Editing a minibinder against a Chitinophaga beta-barrel protein

The target is a calycin-like beta-barrel domain-containing protein from Chitinophaga.

Target sequence: MKLSRVAAIFMVAAMIFSACKKDDAQPEAIFSFTFEGKQYVSSGTSAYYSDTVITGKKTLVIDGVTNNFKEHMQLMITSPDGEMPVGTYGGSAASLMPVTDSTESGYIGVSTINVQITSINSKRAEGTFSGTLSKSGETEKPLTDGTFKVNIN

Starting binder sequence: QILELLERVKKLPGSENKVEMIEERYGDVIEALKSGEEEESEEVEEAEIALAQALAMILRYLERRNRQ

Backbone model:
């Protein structure tokens, strides 16, 4: 009576093994930086190209919620043209904003972020960044130790 | 276009304090864009890039928040 259930278990196990053979070594994604003495980290990060920011300037958007679910983190890597090889990208942007409804405007750095892409292909980008963020009416504050290792969708 | 991004942001719930910040920081650039008078210069182009970046980041933040 249990032979058909045992066969079903083996079929499910075989499917799991087949899935494990594929992208079991899928690289983890990480997106992090330090601001105001605190480290912000996202492991559930999205990355994709956007052509709706500035015509003729290739833009890679890296977008995540911190692992404690309190902040929304963004990095926009802006190329001067339609290409994005390994190299340095000054004039990039970043933001740090609360996830919940807030009367605060959040922190934004536009054209104040310097990005170094250390590795990039059609599926993945890795690198570092630093610069400044500011809140409306306040002086700029440093963003340091920026790191991204992301899968491009 | 930058002005289209601004209008999209204005229509999203919870945008008021973000729009106020944008207008405080970039009001002169926004007025120049509305008038259609383009005058120059590396400084104007840099300001337009900064405005576009800010609007895009705000739009994406608001859209993610509204999806929760």
């Amino acid at each position: 009576m249990k032979l058909s259930r045992v066969a079903a278990i083996f079929m499910v196990a075989a499917m799991i093994f087949s899935a494990c053979k594929k992208d079991d070594a899928q690289p983890e994604a990480i997106f992090s930086f330090t601001f105001e003495g605190k480290q912000y980290v996202s492991s559930g990060t999205s990355a994709y190209y956007s052509d709706t920011v500035i015509t003729g300037k290739k833009t890679l958007v890296i977008d995540g919620v911190t692992n404690n679910f309190k902040e929304h983190m963004q990095l926009m890597i802006t190329s001067p043209d339609g290409e994005m090889p390994v190299g340095t990208y000054g004039g990039s942007a970043a933001s740090l904003m609360p996830v919940t409804d807030s009367t605060e405007s959040g922190y934004i750095g536009v054209s104040t972020i310097n990005v170094q892409i250390t590795s990039i292909n059609s599926k993945r980008a890795e690198g570092t960044f630093s610069g400044t963020l500011s809140k409306s009416g306040e002086t700029e504050k440093p963003l340091t130790d920026g790191t991204f290792k992301v899968n491009i969708n | 276009q930058i002005l289209e991004l601004l209008e999209r942001v204005k229509k999203l719930p919870g945008s008021e304090n973000k729009v106020e910040m944008i207008e405080e920081r970039y009001g002169d650039v926004i007025e120049a864009l509305k008038s259609g008078e383009e005058e120059e210069s590396e400084e104007v182009e840099e300001a337009e890039i900064a405005l576009a970046q800010a609007l895009a980041m705000i739009l994406r933040y608001l859209e993610r928040r509204n999806r929760q």

Every structure and outcome here reflects a computed prediction of the interface, and none comes from a laboratory measurement.

What does N17R do in the binder's second helix, where Asn17 hydrogen-bonds to the backbone of target Ser102 and Thr103? The variant ranks about the same, so the starting sequence remains the working design. Arginine lies against the target loop from Thr103 to Ser105, and that packing may make up for the lost hydrogen bonds.

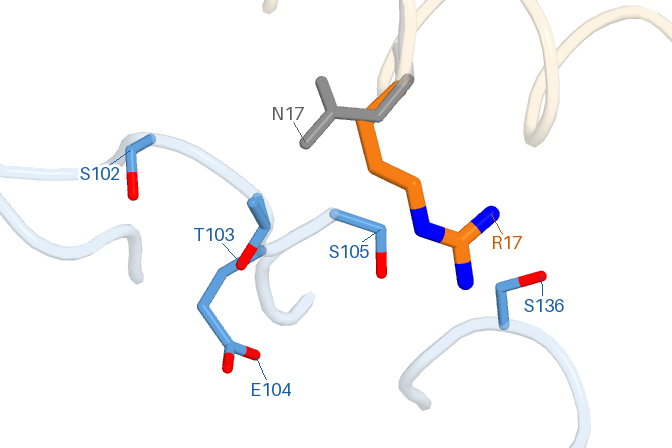
N17R beside target Ser102 to Ser105, with the old side chain gray, the new one orange and target residues blue. The close-ups each come from a single predicted structure, whose polar contacts are dashed; the text goes by what most predictions agree on, which may be fewer bonds.

In the third helix, binder Arg64 forms a salt bridge with target Asp63 and rests against Val65 and His72. How does R64W fare? The modelled interface improves, and the edit is kept. Tryptophan gives up the salt bridge, retains the other contacts and reaches target Val99. A broad ring probably suits this largely nonpolar patch better than a charge does.

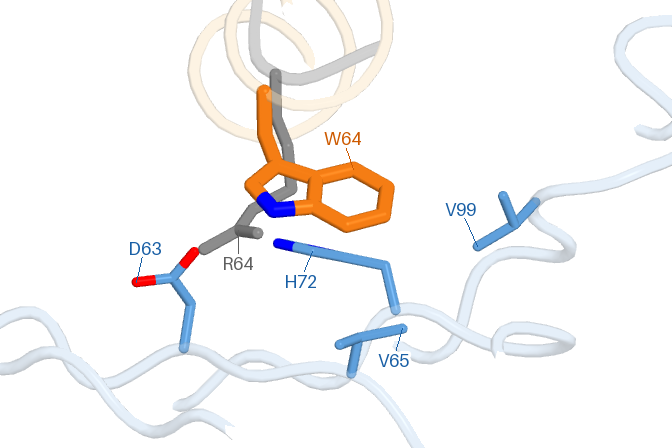
R64W with target Asp63, Val65, His72 and Val99.

What about I58V with R65Y, when binder Ile58 touches target Ile108, and binder Arg65 meets target Ser102 and hydrogen-bonds to the Val99 backbone? The ranking hardly moves, and neither edit is kept. Valine only grazes the target, while tyrosine leans on Val99 and Ser102 without the hydrogen bond, suggesting that this bond is replaceable.

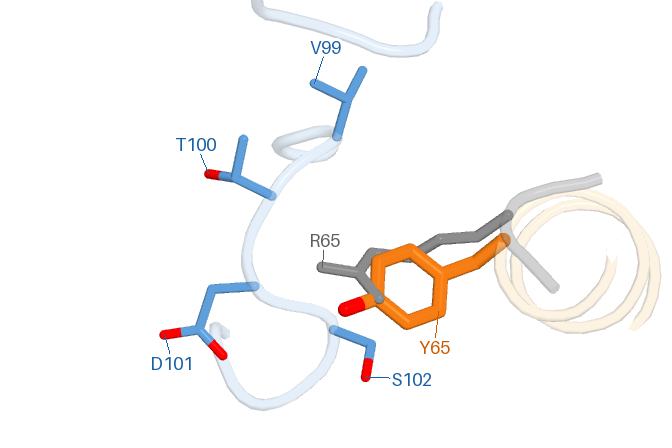
R65Y beside the target loop from Val99 to Ser102.

Leu5, in the binder's first helix, just brushes target Thr52. What follows from L5E? The modelled interaction is essentially unchanged, and leucine stays. Glutamate finds no lasting partner on the target, so the position probably lies too near the edge of the interface to contribute much.

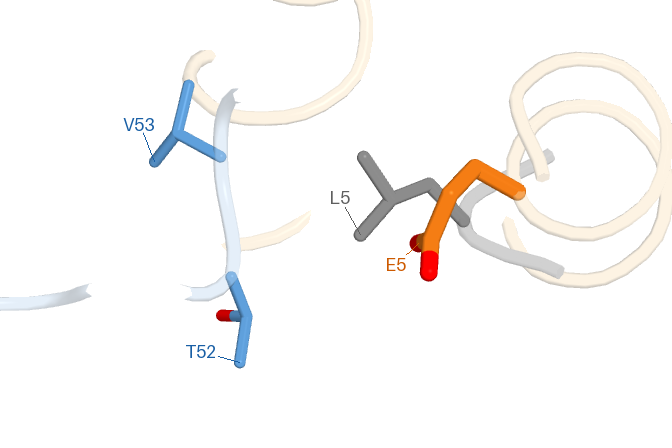
L5E near target Thr52 and Val53.

How do R25H, Q53W and Y61V fare together? Binder Arg25 skims target Ser134 to Ser136. Binder Gln53 hydrogen-bonds to target Thr78, Ser111 and the Gly91 backbone, while binder Tyr61 lies against target His72 and Met97 and bonds to the Pro98 backbone. The variant ranks far worse and is dropped. It cannot be placed reliably on the target, so its contacts are unknown. Tryptophan may crowd the glutamine's site, and valine lacks tyrosine's reach and hydroxyl, but no single edit can be blamed.

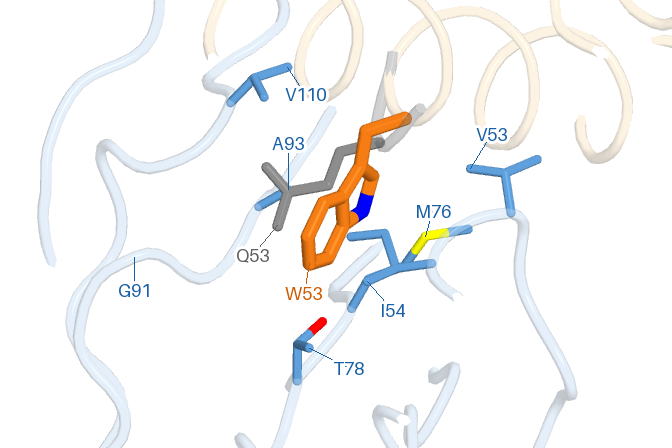
Q53W among target residues including Thr78, Gly91, Ala93 and Val110.

What does I58V do alone, shortening the binder side chain that meets target Ile108? It makes no appreciable difference to the ranking, and isoleucine stays. Valine loses that contact and only brushes target Met97, which suggests that little depends on touching Ile108 from here.

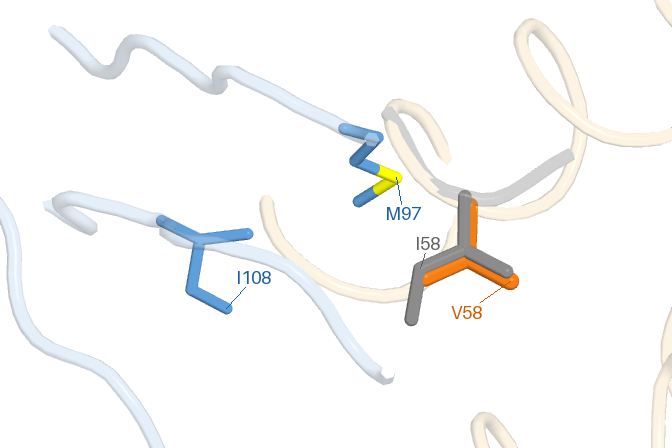
I58V with target Met97 and Ile108.

Binder Met21 touches target Ser105, Ile108 and Ser136, binder Ala56 sits against target Val53 and Met76, and binder Trp64 covers target Val65, His72 and Val99. What comes of M21Q, A56M and W64H? The modelled interaction gets weaker, and the edits are discarded. Glutamine retains only Ser105, methionine gains no partners beyond alanine's, and histidine misses Val99. Reduced nonpolar packing is a plausible cause, though the edits' effects cannot be separated.

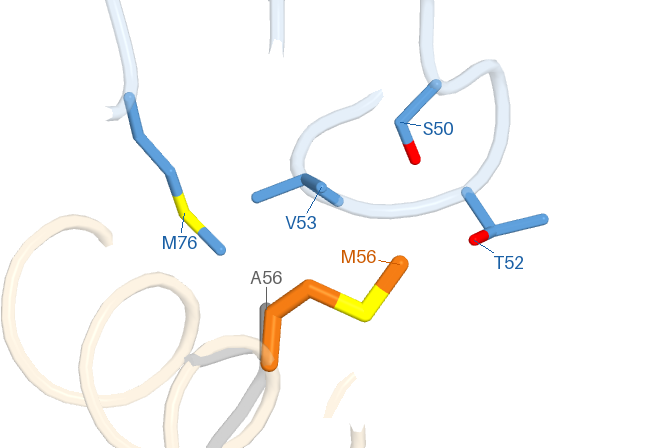
A56M with target Ser50, Thr52, Val53 and Met76.

What happens with M57L and R60N? Binder Met57 nestles among target Gln74, Met76, Ala93 to Ser95 and Ile108, while binder Arg60 now pairs with target Asp63 and touches Tyr48 and Gln74. Together the edits are predicted to stabilize the complex, and both join the working design. Leucine keeps methionine's partners except Ala93 and Ile108, and asparagine exchanges arginine's contacts for a hydrogen bond to Gln74. Shorter, less flexible side chains may settle more readily on these strands, although either edit could account for the gain.

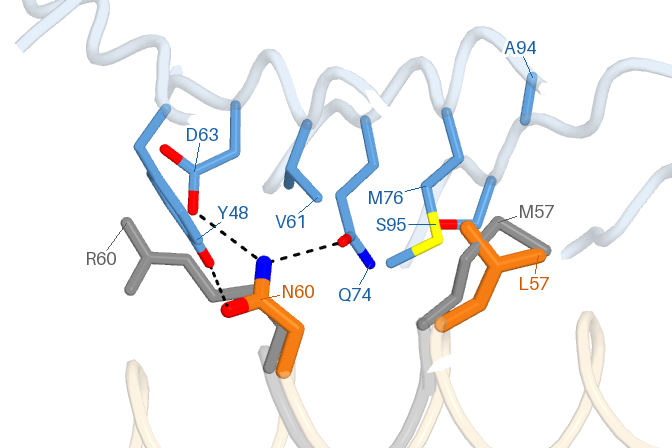
M57L and R60N with target residues including Tyr48, Asp63, Gln74 and Met76.

Binder Arg25 now touches target Ile108 and hydrogen-bonds to Ser134, binder Ala52 grazes target Val53 and Ile54, and binder Leu57 fills the site by target Met76 and Ala94. Where do R25A, A52D and L57R lead? The modelled interface deteriorates sharply, and the variant is set aside. No dependable arrangement of the complex emerges. A likely explanation is that charges at binder positions 52 and 57 would have to shed water against mostly nonpolar surface, though losing Arg25 may also matter.

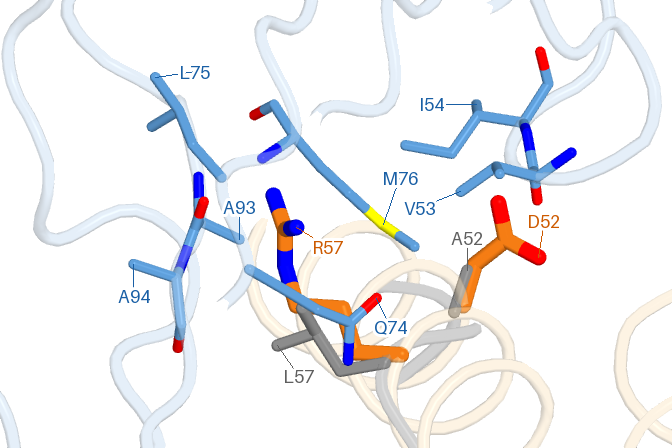
L57R and A52D laid onto the earlier design's pose, near target Val53, Ile54, Gln74 and Met76.

What is the effect of L5G and I58K, given that binder Leu5 only skims target Thr52 and Val53, and binder Ile58 now only skims target Met97? The pair is expected to hurt badly and is not kept. Glycine has no steady contact, lysine still brushes Met97, and binder Asn17 loses its bonds to target Thr103 and Glu104. The contacts hardly explain so large a drop. Glycine might loosen the binder's helical fold, or lysine might sit poorly in nonpolar surroundings.

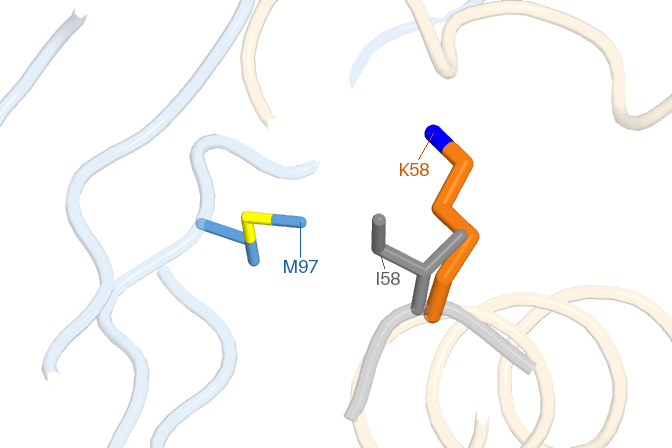
I58K beside target Met97.

How do K18M, E24D and I58V compare with the working design? Binder Lys18 touches target Met97 and Ser105 and bonds to the Glu104 backbone, binder Glu24 bonds to target Ser136, and binder Ile58 grazes Met97. The variant comes out about level and is not adopted. Methionine preserves the packing without the hydrogen bond, while aspartate and valine make no steady target contact. These outlying bonds appear to add little.

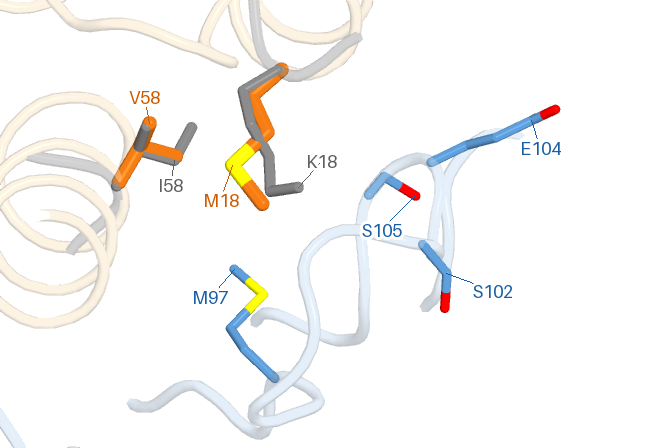
K18M and I58V with target Met97, Ser102, Glu104 and Ser105.

What if E24Q removes the charge from the binder side chain that hydrogen-bonds to target Ser136? The modelled interaction holds steady, and glutamate stays. Glutamine makes the same bond, as a neutral amide readily can with a serine, so the charge seems unnecessary.

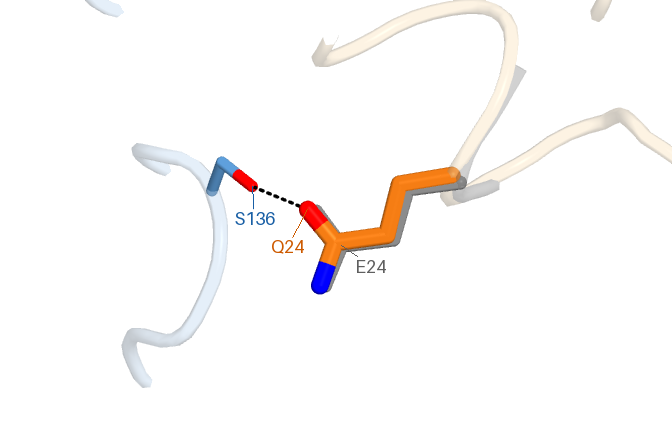
E24Q beside target Ser136.

Binder Lys10, in the first helix, has no consistent contact with the target. Does K10R alter the prediction? The ranking is much as before, and the working design stands. Arginine makes no steady contact either, and keeping the same charge away from the interface probably disturbs little.

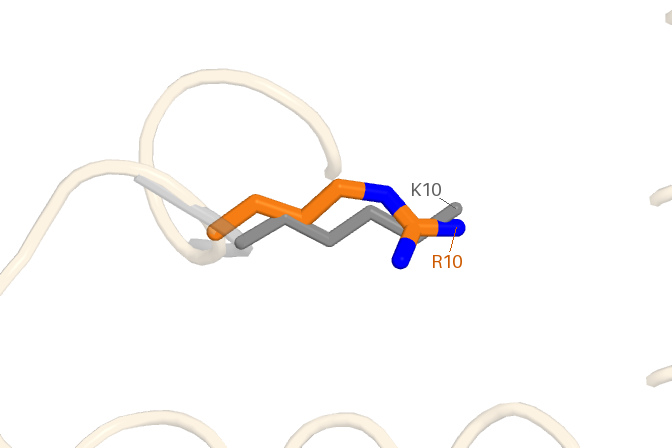
K10R, with no target residue close enough to be drawn.

What does Q53M do, given that binder Gln53 hydrogen-bonds to target Thr78, Gly91 and Ser111 and touches Ala93 and Val110? It is expected neither to help nor to hurt, so glutamine remains. Methionine forms none of those bonds but fits against target Ile54, Val110 and Ser111. Packing by a flexible chain of similar size can apparently stand in for the polar network.

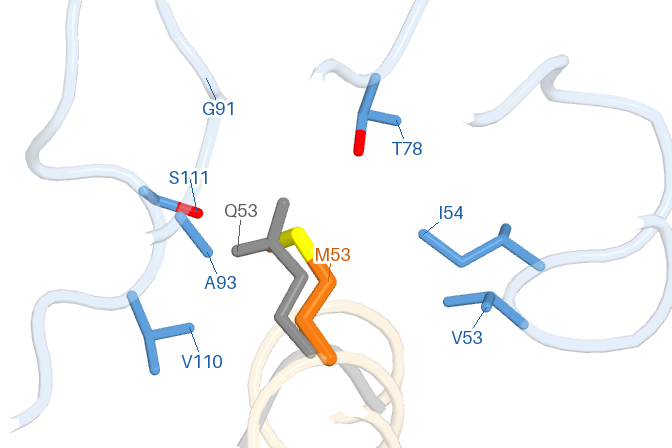
Q53M among target residues including Ile54, Thr78, Val110 and Ser111.

Binder Asn17 bonds to the target backbone from Ser102 to Glu104, binder Ala50 touches target Val110, and binder Ala54 grazes target Ile108 and Val110. What results from N17R, A50E and A54M? The variant ranks better, and all three edits are carried forward. Arginine rests on target Thr103, while glutamate and methionine both lie against Val110. Binder Ala52 and Ile58 also settle onto target Val53 and Ile108, as some second-helix contacts fade. Since N17R alone was neutral in the starting design, fuller packing around Val110 is a plausible reason, but no variant isolates it.

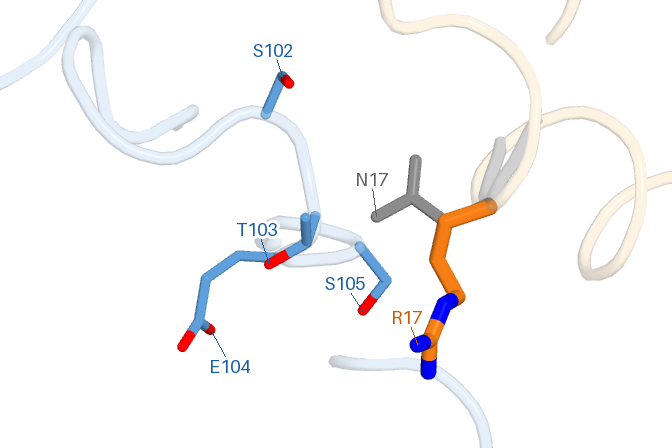
N17R with target Ser102, Thr103, Glu104 and Ser105.

What do K18Y and I58Y bring, when binder Lys18 touches target Met97 and bonds to the Ser102 and Glu104 backbone, and binder Ile58 meets target Ile108? The modelled interface is about as good as before, and neither edit is kept. Both tyrosines touch Met97, and binder Tyr58 retains Ile108. The added packing may be offset by losing lysine's bonds and the contact between binder Met54 and target Val110.

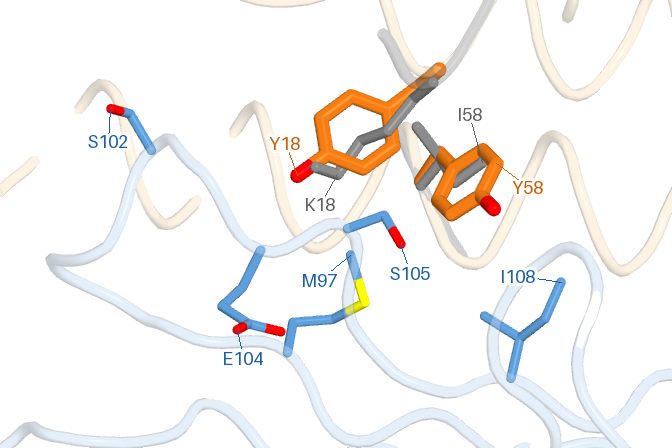
K18Y and I58Y with target residues including Met97, Glu104 and Ile108.

The best design overall carries N17R, A50E, A54M, M57L, R60N and R64W. It ranks far better than the start, and its interface is predicted with confidence.

Final binder sequence: QILELLERVKKLPGSERKVEMIEERYGDVIEALKSGEEEESEEVEEAEIELAQMLALILNYLEWRNRQ

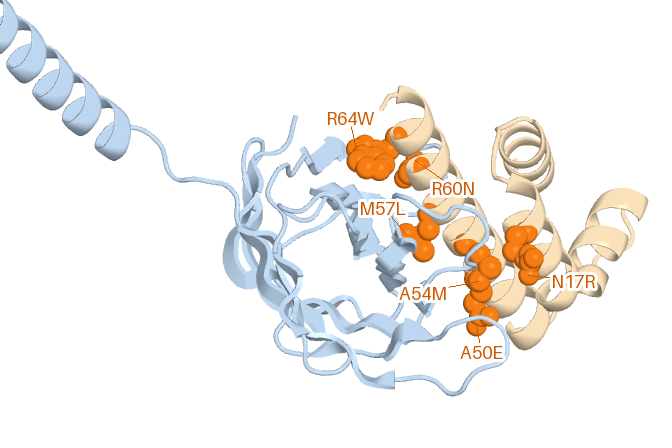
The final complex, with the target pale blue, the binder pale orange and side chains that differ from the start as orange spheres.

The predictions favor a binder whose third helix carries the interface across the target's strands. They favor a large aromatic at binder position 64, reaching target Val65, His72 and Val99, and the combination of binder Leu57 and Asn60 around target Gln74 and Met76. A salt bridge to target Asp63 appears dispensable. Binder position 53 accepts glutamine or methionine, and Glu50 and Met54, favored as part of a group, cover target Val110. The best design also keeps binder Ile49 against target Ile54, a small alanine at 56, and binder Tyr61 against target His72 and Met97, although none of these is tested alone. Binder positions 10, 17, 18, 24 and 65 tolerate the substitutions tried, and 58 accepts valine or tyrosine.

The changes to avoid are known only in combination. On the binder, the predictions disfavor charges at 52 and 57, tryptophan at 53 with the ring removed from 61, glycine at 5 with lysine at 58, and a smaller ring at 64 alongside a polar residue at 21 and a bulkier one at 56.